Scientist: Our nanobody covers a patch of helices and loops on an ankyrin repeat domain-containing protein from Bacillaceae, where aromatic side chains lie among charged ones.

The target: MDYLKLLRAENVSGLDEYLETHDVNEEINEQSLLYWAVYENNFAFTQRLIHHGVNINKKDKLGRTALHIACYFGFYDIAELLLQHHAIADDTCFERASKGWDGHYQSEVIDLLREYVQ

The starting binder: EVQLVESGGGLVEAGGSLRLSCVASGLTFSRYSMAWFRQVPGQEREFVSHITYNGRITYYADSVKGRFTISRDNAKNAMYLQMNELKPDDTAVYYCAAVRVPLNDPDDLDRYYFWGQGTQVTVSS

Predicted complex (target, then binder):
């Protein structure tokens, strides 16, 4: 089963089966499974990957974490989920939430991030 | 099962207006970016317009800028295309399409996960 097809179909039970034979921290197209789940705005897949022990703070080649991606796109519920499971709220998170992909200052995400700093 | 259902097509005089609707079911609509494409028989599908999942950014093909307006109503699981100043060259089958990611290339039809069956728009001279 192809992970990206499972993700596109939102097939959570298929994800559980996939992870029986694949490393939760593997990469597809040079990005982690967690990256793809967050990039696709898929809360359920993000939650299941966390349940299977994914490395939440893994950085890609550009130094980006899953939380950076969620902040950039303004995915509040995914950012909150990641933070609840120890994603690091760093300066880049604030920068991405302040001026995201659509240029919008995302006050709700900023307030969320402040709750998890220090 | 995801379904996208277009409506609002028809026959209209050049210079007239139509409003197309696309109603979605079987998906969490507010997480999807939406687009309109159109197709004339014998030609490839042509990008018309795109609206992001949060509704904040819209894109238009040059041929429709200033005449067409895309919008969405997440409470109704619907996307719309207001088409004004219609020309015979706008005659086509109009398709709605959906994808979860925000796109840097909204005109790439291979990026869209779901498609409607289309609605015919015919503009007479």
């Amino acid at each position: 089963m192809d992970y990206l097809k499972l993700l596109r179909a939102e097939n959570v039970s298929g994800l559980d089966e996939y992870l029986e034979t694949h490393d939760v921290n593997e990469e597809i197209n040079e990005q982690s499974l967690l990256y793809w789940a967050v990039y696709e705005n898929n809360f359920a897949f993000t939650q299941r990957l966390i349940h299977h022990g994914v490395n939440i703070n893994k950085k890609d080649k550009l130094g980006r974490t899953a939380l950076h991606i969620a902040c950039y796109f303004g995915f509040y519920d995914i950012a909150e989920l990641l933070l609840q499971h120890h994603a690091i709220a760093d300066d880049t998170c604030f920068e991405r939430a302040s001026k995201g992909w659509d240029g919008h200052y995302q006050s709700e995400v900023i307030d969320l991030l402040r709750e998890y700093v220090q | 099962e995801v379904q996208l259902v277009e409506s609002g097509g028809g026959l209209v005089e050049a210079g007239g207006s139509l409003r197309l609707s696309c109603v979605a079911s079987g998906l969490t609509f507010s997480r999807y970016s939406m687009a309109w494409f159109r197709q004339v028989p014998g030609q490839e599908r042509e990008f018309v317009s795109h609206i992001t999942y949060n509704g904040r950014i819209t894109y238009y093909a040059d041929s429709v800028k200033g005449r067409f307006t895309i919008s969405r109503d997440n409470a109704k699981n619907a996307m719309y295309l207001q088409m004004n100043e219609l020309k015979p060259d706008d005659t086509a089958v109009y398709y709605c399409a959906a994808v979860r990611v925000p796109l840097n290339d909204p005109d790439d039809l291979d990026r869209y996960y779901f498609w409607g069956q289309g609605t015919q728009v015919t503009v007479s001279s």

Colleague: Numbering is sequential along each chain. Every structure here, like every gain or loss, is a computational estimate rather than a measurement. Each trial swaps binder residues in the baseline, the best design so far.

Scientist: In CDR3, Val101 rests against target Tyr39 and Glu40, Tyr112's backbone hydrogen-bonds to target Arg8, and Tyr113 touches Arg8 and bonds to Glu40. Before I order Val101→Tyr, Tyr112→Trp and Tyr113→Asp, do they hurt binding?

Colleague: Yes, predicted binding suffers, and no reliable pose emerges. Asp113 might repel target Glu40, though its effect isn't isolated.

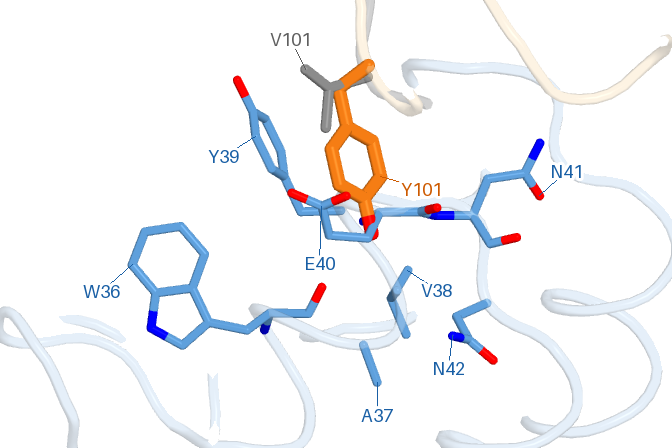
Val101→Tyr overlaid on the baseline pose near target Tyr39 and Glu40, with the old side chain gray, the new orange and target residues blue. Only one of the repeated predictions is pictured each time, with dashes for its possible hydrogen bonds; the description keeps to bonds found in a majority of the models.

Scientist: Arg31 in CDR1 bonds to target Asn41 and Asp77, while Asn104 in CDR3 has no steady partner. Which binds more tightly, the baseline or a variant with Arg31→Pro, Val101→Arg and Asn104→Gly?

Colleague: The variant, by a large predicted margin, so it becomes the baseline. Arg101 keeps valine's contacts, reaches target Trp36 and forms a salt bridge with Glu40. Pro31 simply rests against target Asn41. Binder Pro102 gains target Tyr39, and binder Leu103 gains Phe73 and Trp101. Perhaps glycine's flexibility helps CDR3 settle onto these aromatics.

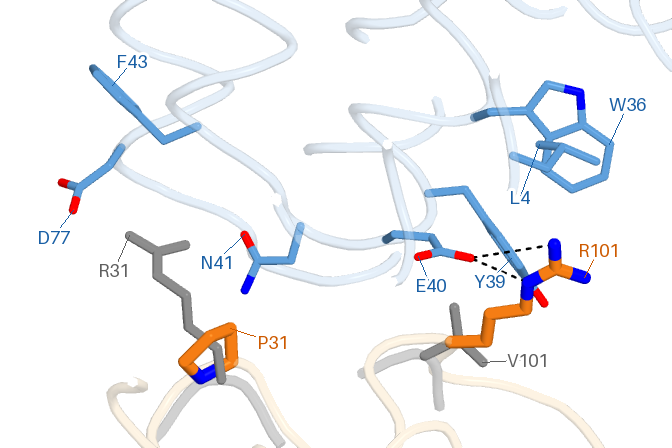
Val101→Arg and Arg31→Pro with target Trp36, Glu40, Asn41 and Asp77.

Scientist: Ile57 in CDR2 touches target Trp101. Arg100 in CDR3 pairs with target Glu10 and bonds to the backbone of Glu40 and Asn41. Do Ile57→Val and Arg100→Tyr leave binding better or worse?

Colleague: Far worse, in the prediction, with no dependable pose. Tyrosine probably cannot replace arginine's charge and spread of hydrogen bonds.

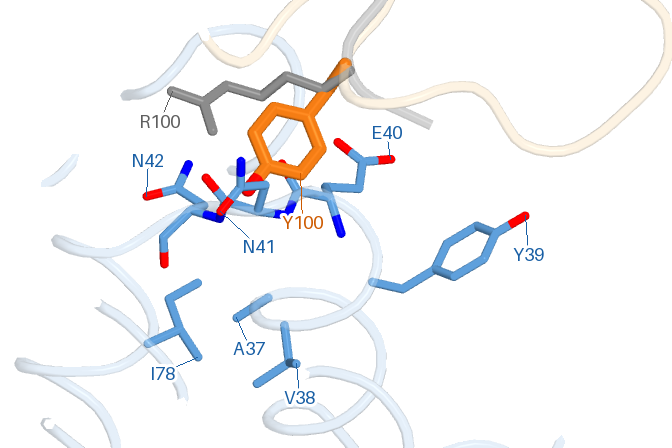
Arg100→Tyr overlaid on the baseline pose near target Glu40, Asn41 and Asn42.

Scientist: Asn54 in CDR2 hydrogen-bonds to target Asp102. Does Asn54→Gly, with Ile57→Lys and Tyr113→Asp, improve binding?

Colleague: No, computed binding is much worse, and the binder's placement is uncertain. Removing hydrogen-bonding groups from two loops may be responsible.

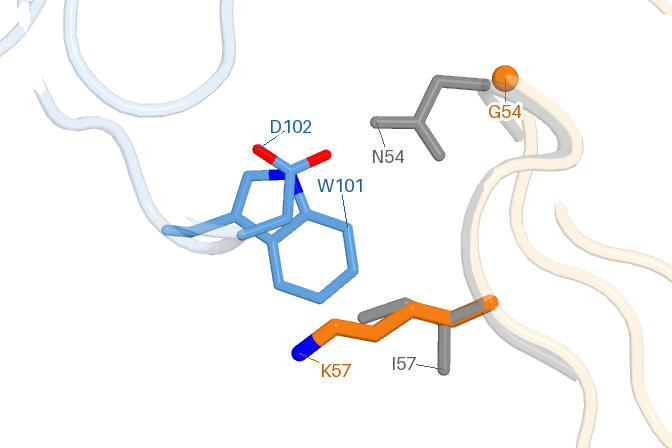
Ile57→Lys and Asn54→Gly overlaid on the baseline pose near target Trp101 and Asp102.

Scientist: Binder Pro102 lies against target Tyr39 and Phe73. What should I expect from Pro102→Phe plus Arg100→Ser?

Colleague: Expect greatly diminished binding. No convincing pose appears, but serine cannot form the salt bridge to target Glu10, and losing proline may loosen CDR3.

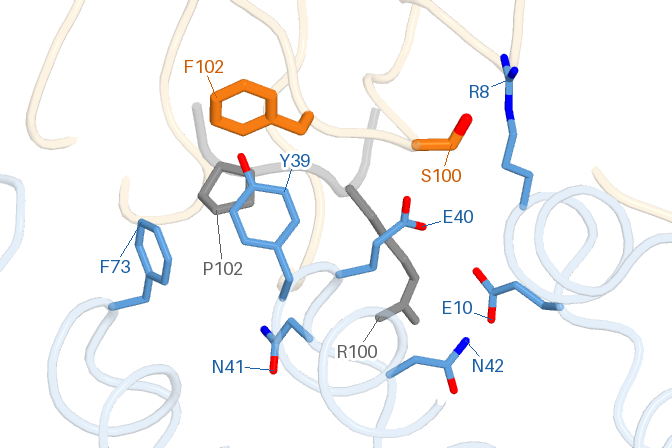
Pro102→Phe and Arg100→Ser overlaid on the baseline pose near target Glu10, Tyr39 and Phe73.

Scientist: Tyr32 in CDR1 hydrogen-bonds to target Glu10, and Arg56 in CDR2 pairs with target Asp102 and bonds to His104. Would Tyr32→Gly, Arg56→Gln and Arg101→Met hurt?

Colleague: Yes, predicted binding suffers badly, leaving the contacts unresolved. Removing two positive charges that face target carboxylates is a plausible cause.

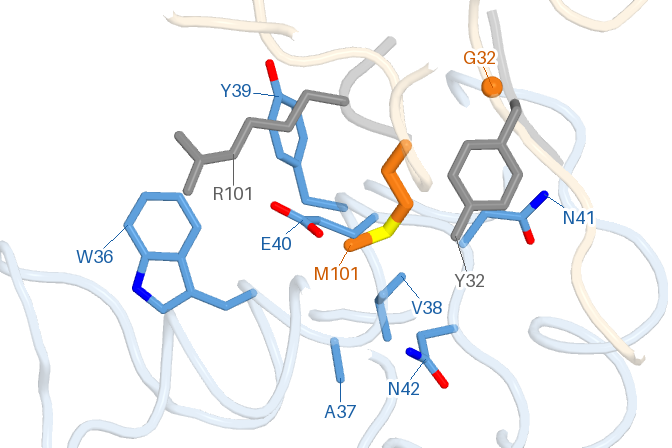
Arg101→Met and Tyr32→Gly overlaid on the baseline pose near target Trp36, Tyr39 and Glu40.

Scientist: Take those same salt-bridging arginines. Which binds more tightly, Arg56→Asp with Arg101→Gly, or the baseline?

Colleague: The baseline is predicted to, by far. The variant has no trustworthy pose. Asp56 would likely repel target Asp102, and glycine offers no side chain for packing.

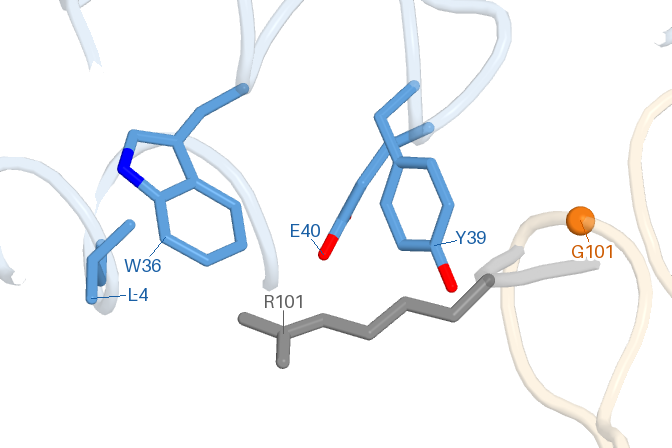
Arg101→Gly overlaid on the baseline pose near target Trp36, Tyr39 and Glu40.

Scientist: In CDR3, Arg111 has no steady contact and Phe114 grazes target Arg8. Is binding better or worse with Pro102→Ile, Arg111→Leu and Phe114→Trp?

Colleague: Much worse, as modelled, with no clear placement. Proline's rigid ring may again be missed against the target's aromatics, though the other swaps could contribute.

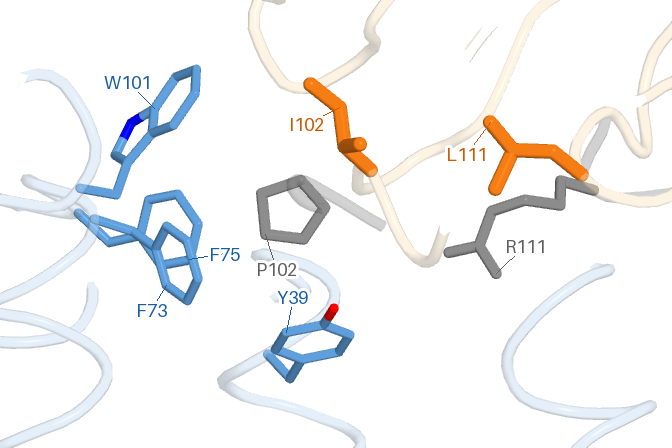
Pro102→Ile and Arg111→Leu overlaid on the baseline pose, with target Tyr39 and Phe73.

Scientist: Binder Tyr32 and Tyr113 each hydrogen-bond to a target glutamate. Do Tyr32→Arg and Tyr113→Phe help?

Colleague: No, predicted binding falls sharply, without a credible pose. Phenylalanine lacks the hydroxyl for target Glu40, and arginine may fit poorly despite a charge that suits target Glu10.

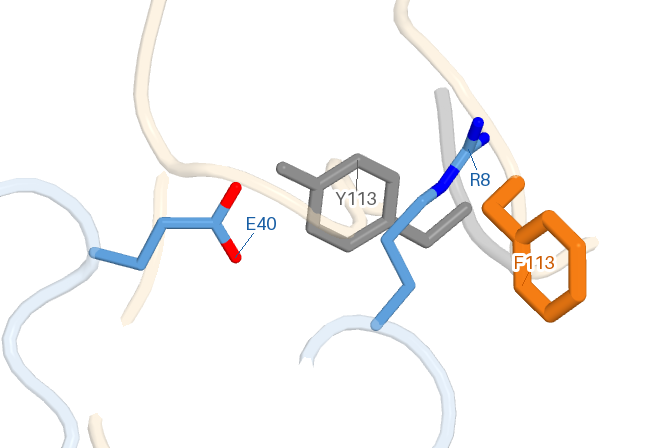
Tyr113→Phe overlaid on the baseline pose near target Arg8 and Glu40.

Scientist: Binder Ile57 touches target Trp101, while Val99 in CDR3 has no lasting contact. What is the expected effect of Ile57→Lys with Val99→Thr?

Colleague: They are expected to enhance binding, and both join the baseline. Lys57 lies against target Trp101 and Asp102, where a long, positive side chain may suit, although no salt bridge appears. Binder Leu103 gains target Tyr39, but binder Arg101 loses Trp36 and Glu40, so the contacts don't fully explain the gain.

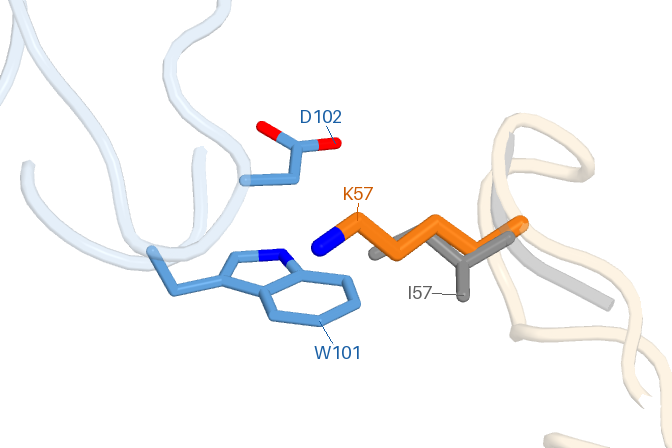
Ile57→Lys with target Trp101 and Asp102.

Scientist: Binder Leu103 now covers target Tyr39 and Phe73. Before I order Leu103→Phe with Tyr32→Ile and Tyr113→Phe, do they hurt?

Colleague: Yes, computed binding suffers greatly. Phe103 keeps leucine's partners, but Ile32 loses target Glu10 and Phe113 retains only target Arg8. Binder Pro31 leaves target Asn41, and binder Arg100 loses its bond to target Glu40's backbone. The weakened polar network is the likelier cause.

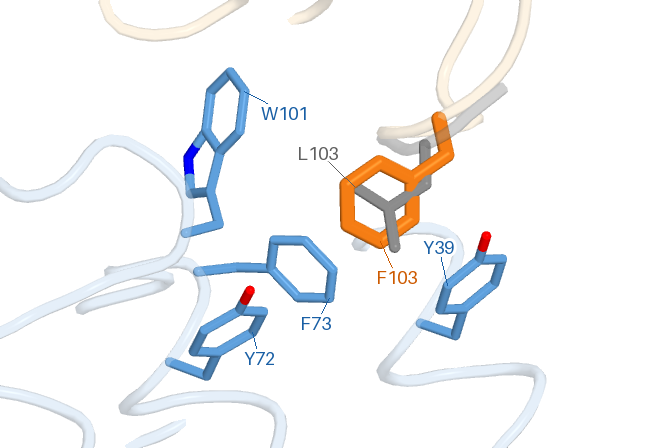
Leu103→Phe with target Tyr39, Tyr72, Phe73 and Trp101.

Scientist: Tyr53 in CDR2 nestles against target Phe75 and Trp101, hydrogen-bonding to Trp101 and Phe73's backbone. Binder Pro31 touches target Asn41, and binder Arg101 touches target Tyr39, close to the like-charged Arg8. Better or worse with Pro31→Arg, Tyr53→Phe and Arg101→Val?

Colleague: Worse, by prediction. Arg31 regains its bonds to target Asn41 and Asp77, and Val101 touches Tyr39. Phe53 keeps its packing but loses both hydrogen bonds. That may matter, though the two reversions cloud the picture.

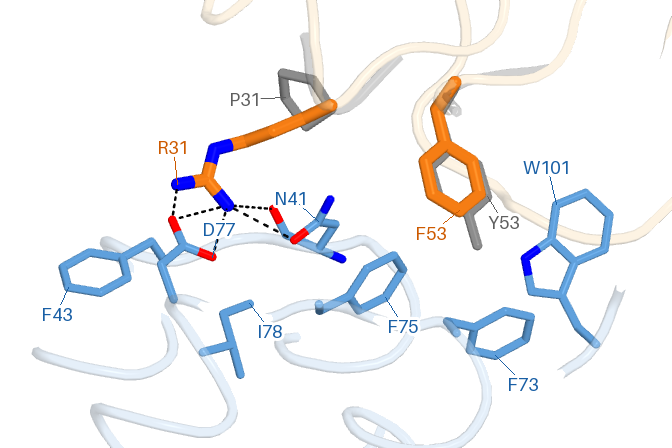
Tyr53→Phe and Pro31→Arg with target Asn41, Phe73, Asp77 and Trp101.

Scientist: Binder Lys57 meets target Trp101 and Asp102, and binder Pro102 meets Tyr39 and Phe73. Do Lys57→Phe and Pro102→Met improve binding?

Colleague: No, modelled binding is far worse. Phe57 keeps lysine's partners. Met102 leaves target Tyr39 for Phe75 and Trp101 while keeping Phe73, and binder Tyr53 loses its hold on Trp101. Methionine may be crowding it out.

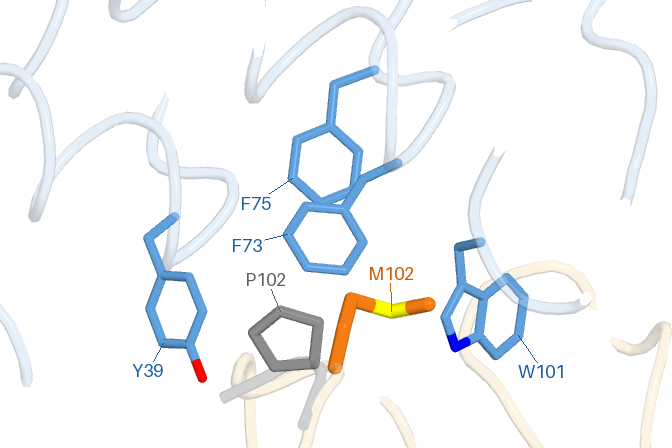
Pro102→Met with target Tyr39, Phe73, Phe75 and Trp101.

Scientist: Binder Arg56 pairs with target Asp102, and binder Tyr113 bonds to target Glu40. What effect should Arg56→Tyr with Tyr113→Phe have?

Colleague: They are expected to diminish binding. Tyr56 still touches target His104, and Phe113 target Arg8 and Glu40, but the salt bridge and hydrogen bond vanish. Binder Lys57 also slips off target Trp101. Packing alone seems a poor substitute.

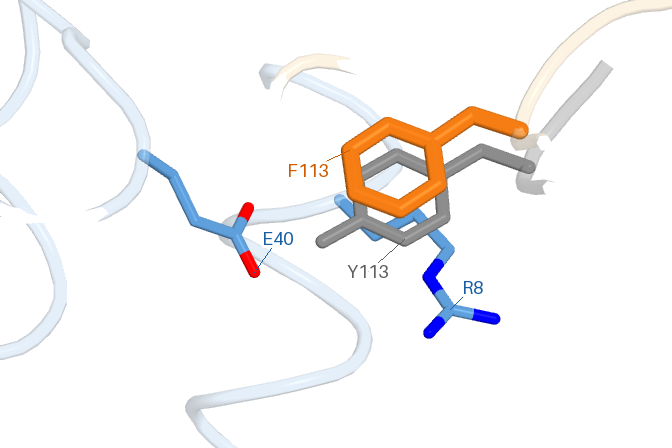
Tyr113→Phe with target Arg8 and Glu40.

Scientist: Binder Asn54 bonds to target Asp102, and binder Leu103 covers target Tyr39 and Phe73. Would Asn54→Gly and Leu103→Ala hurt?

Colleague: Yes, predicted binding suffers severely. Gly54 has no steady contact, and Ala103 only brushes target Tyr39 and Trp101. Binder Lys57 takes over Arg56's salt bridge to target Asp102 but leaves Trp101, and binder Tyr53 loses its hydrogen bond to that tryptophan. The smaller residues probably unsettle both loops.

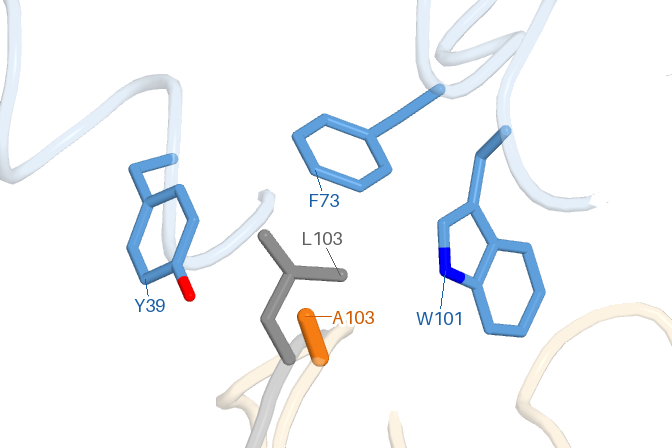
Leu103→Ala with target Tyr39, Phe73 and Trp101.

Scientist: Which design is best overall?

Colleague: The one carrying Arg31→Pro, Ile57→Lys, Val99→Thr, Val101→Arg and Asn104→Gly. It is predicted to bind far better than the start, with moderate confidence in its interface.

Its sequence: EVQLVESGGGLVEAGGSLRLSCVASGLTFSPYSMAWFRQVPGQEREFVSHITYNGRKTYYADSVKGRFTISRDNAKNAMYLQMNELKPDDTAVYYCAATRRPLGDPDDLDRYYFWGQGTQVTVSS

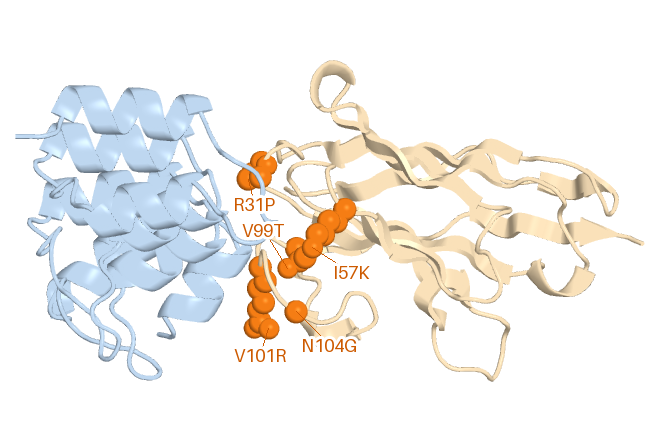
The final complex, with the target pale blue, the binder pale orange and the changed side chains as orange spheres.

Scientist: What does this target want from a binder?

Colleague: The predictions favor positive charges and hydrogen-bond donors facing its acids: binder Tyr32 and Arg100 for target Glu10, binder Tyr113 for target Glu40, and binder Asn54, Arg56 and Lys57 around target Asp102. Against the target's aromatics, they favor the binder's Tyr53 with its hydroxyl, a compact Pro102 and a hydrophobic Leu103.

They disfavor designs that strip those hydroxyls or charges, put acids opposite acids, enlarge Pro102 or shrink Asn54 and Leu103. Because the swaps come in groups, each preference is an inference, and binder Pro31, Arg101 and Gly104 are best kept together, as are Lys57 and Thr99.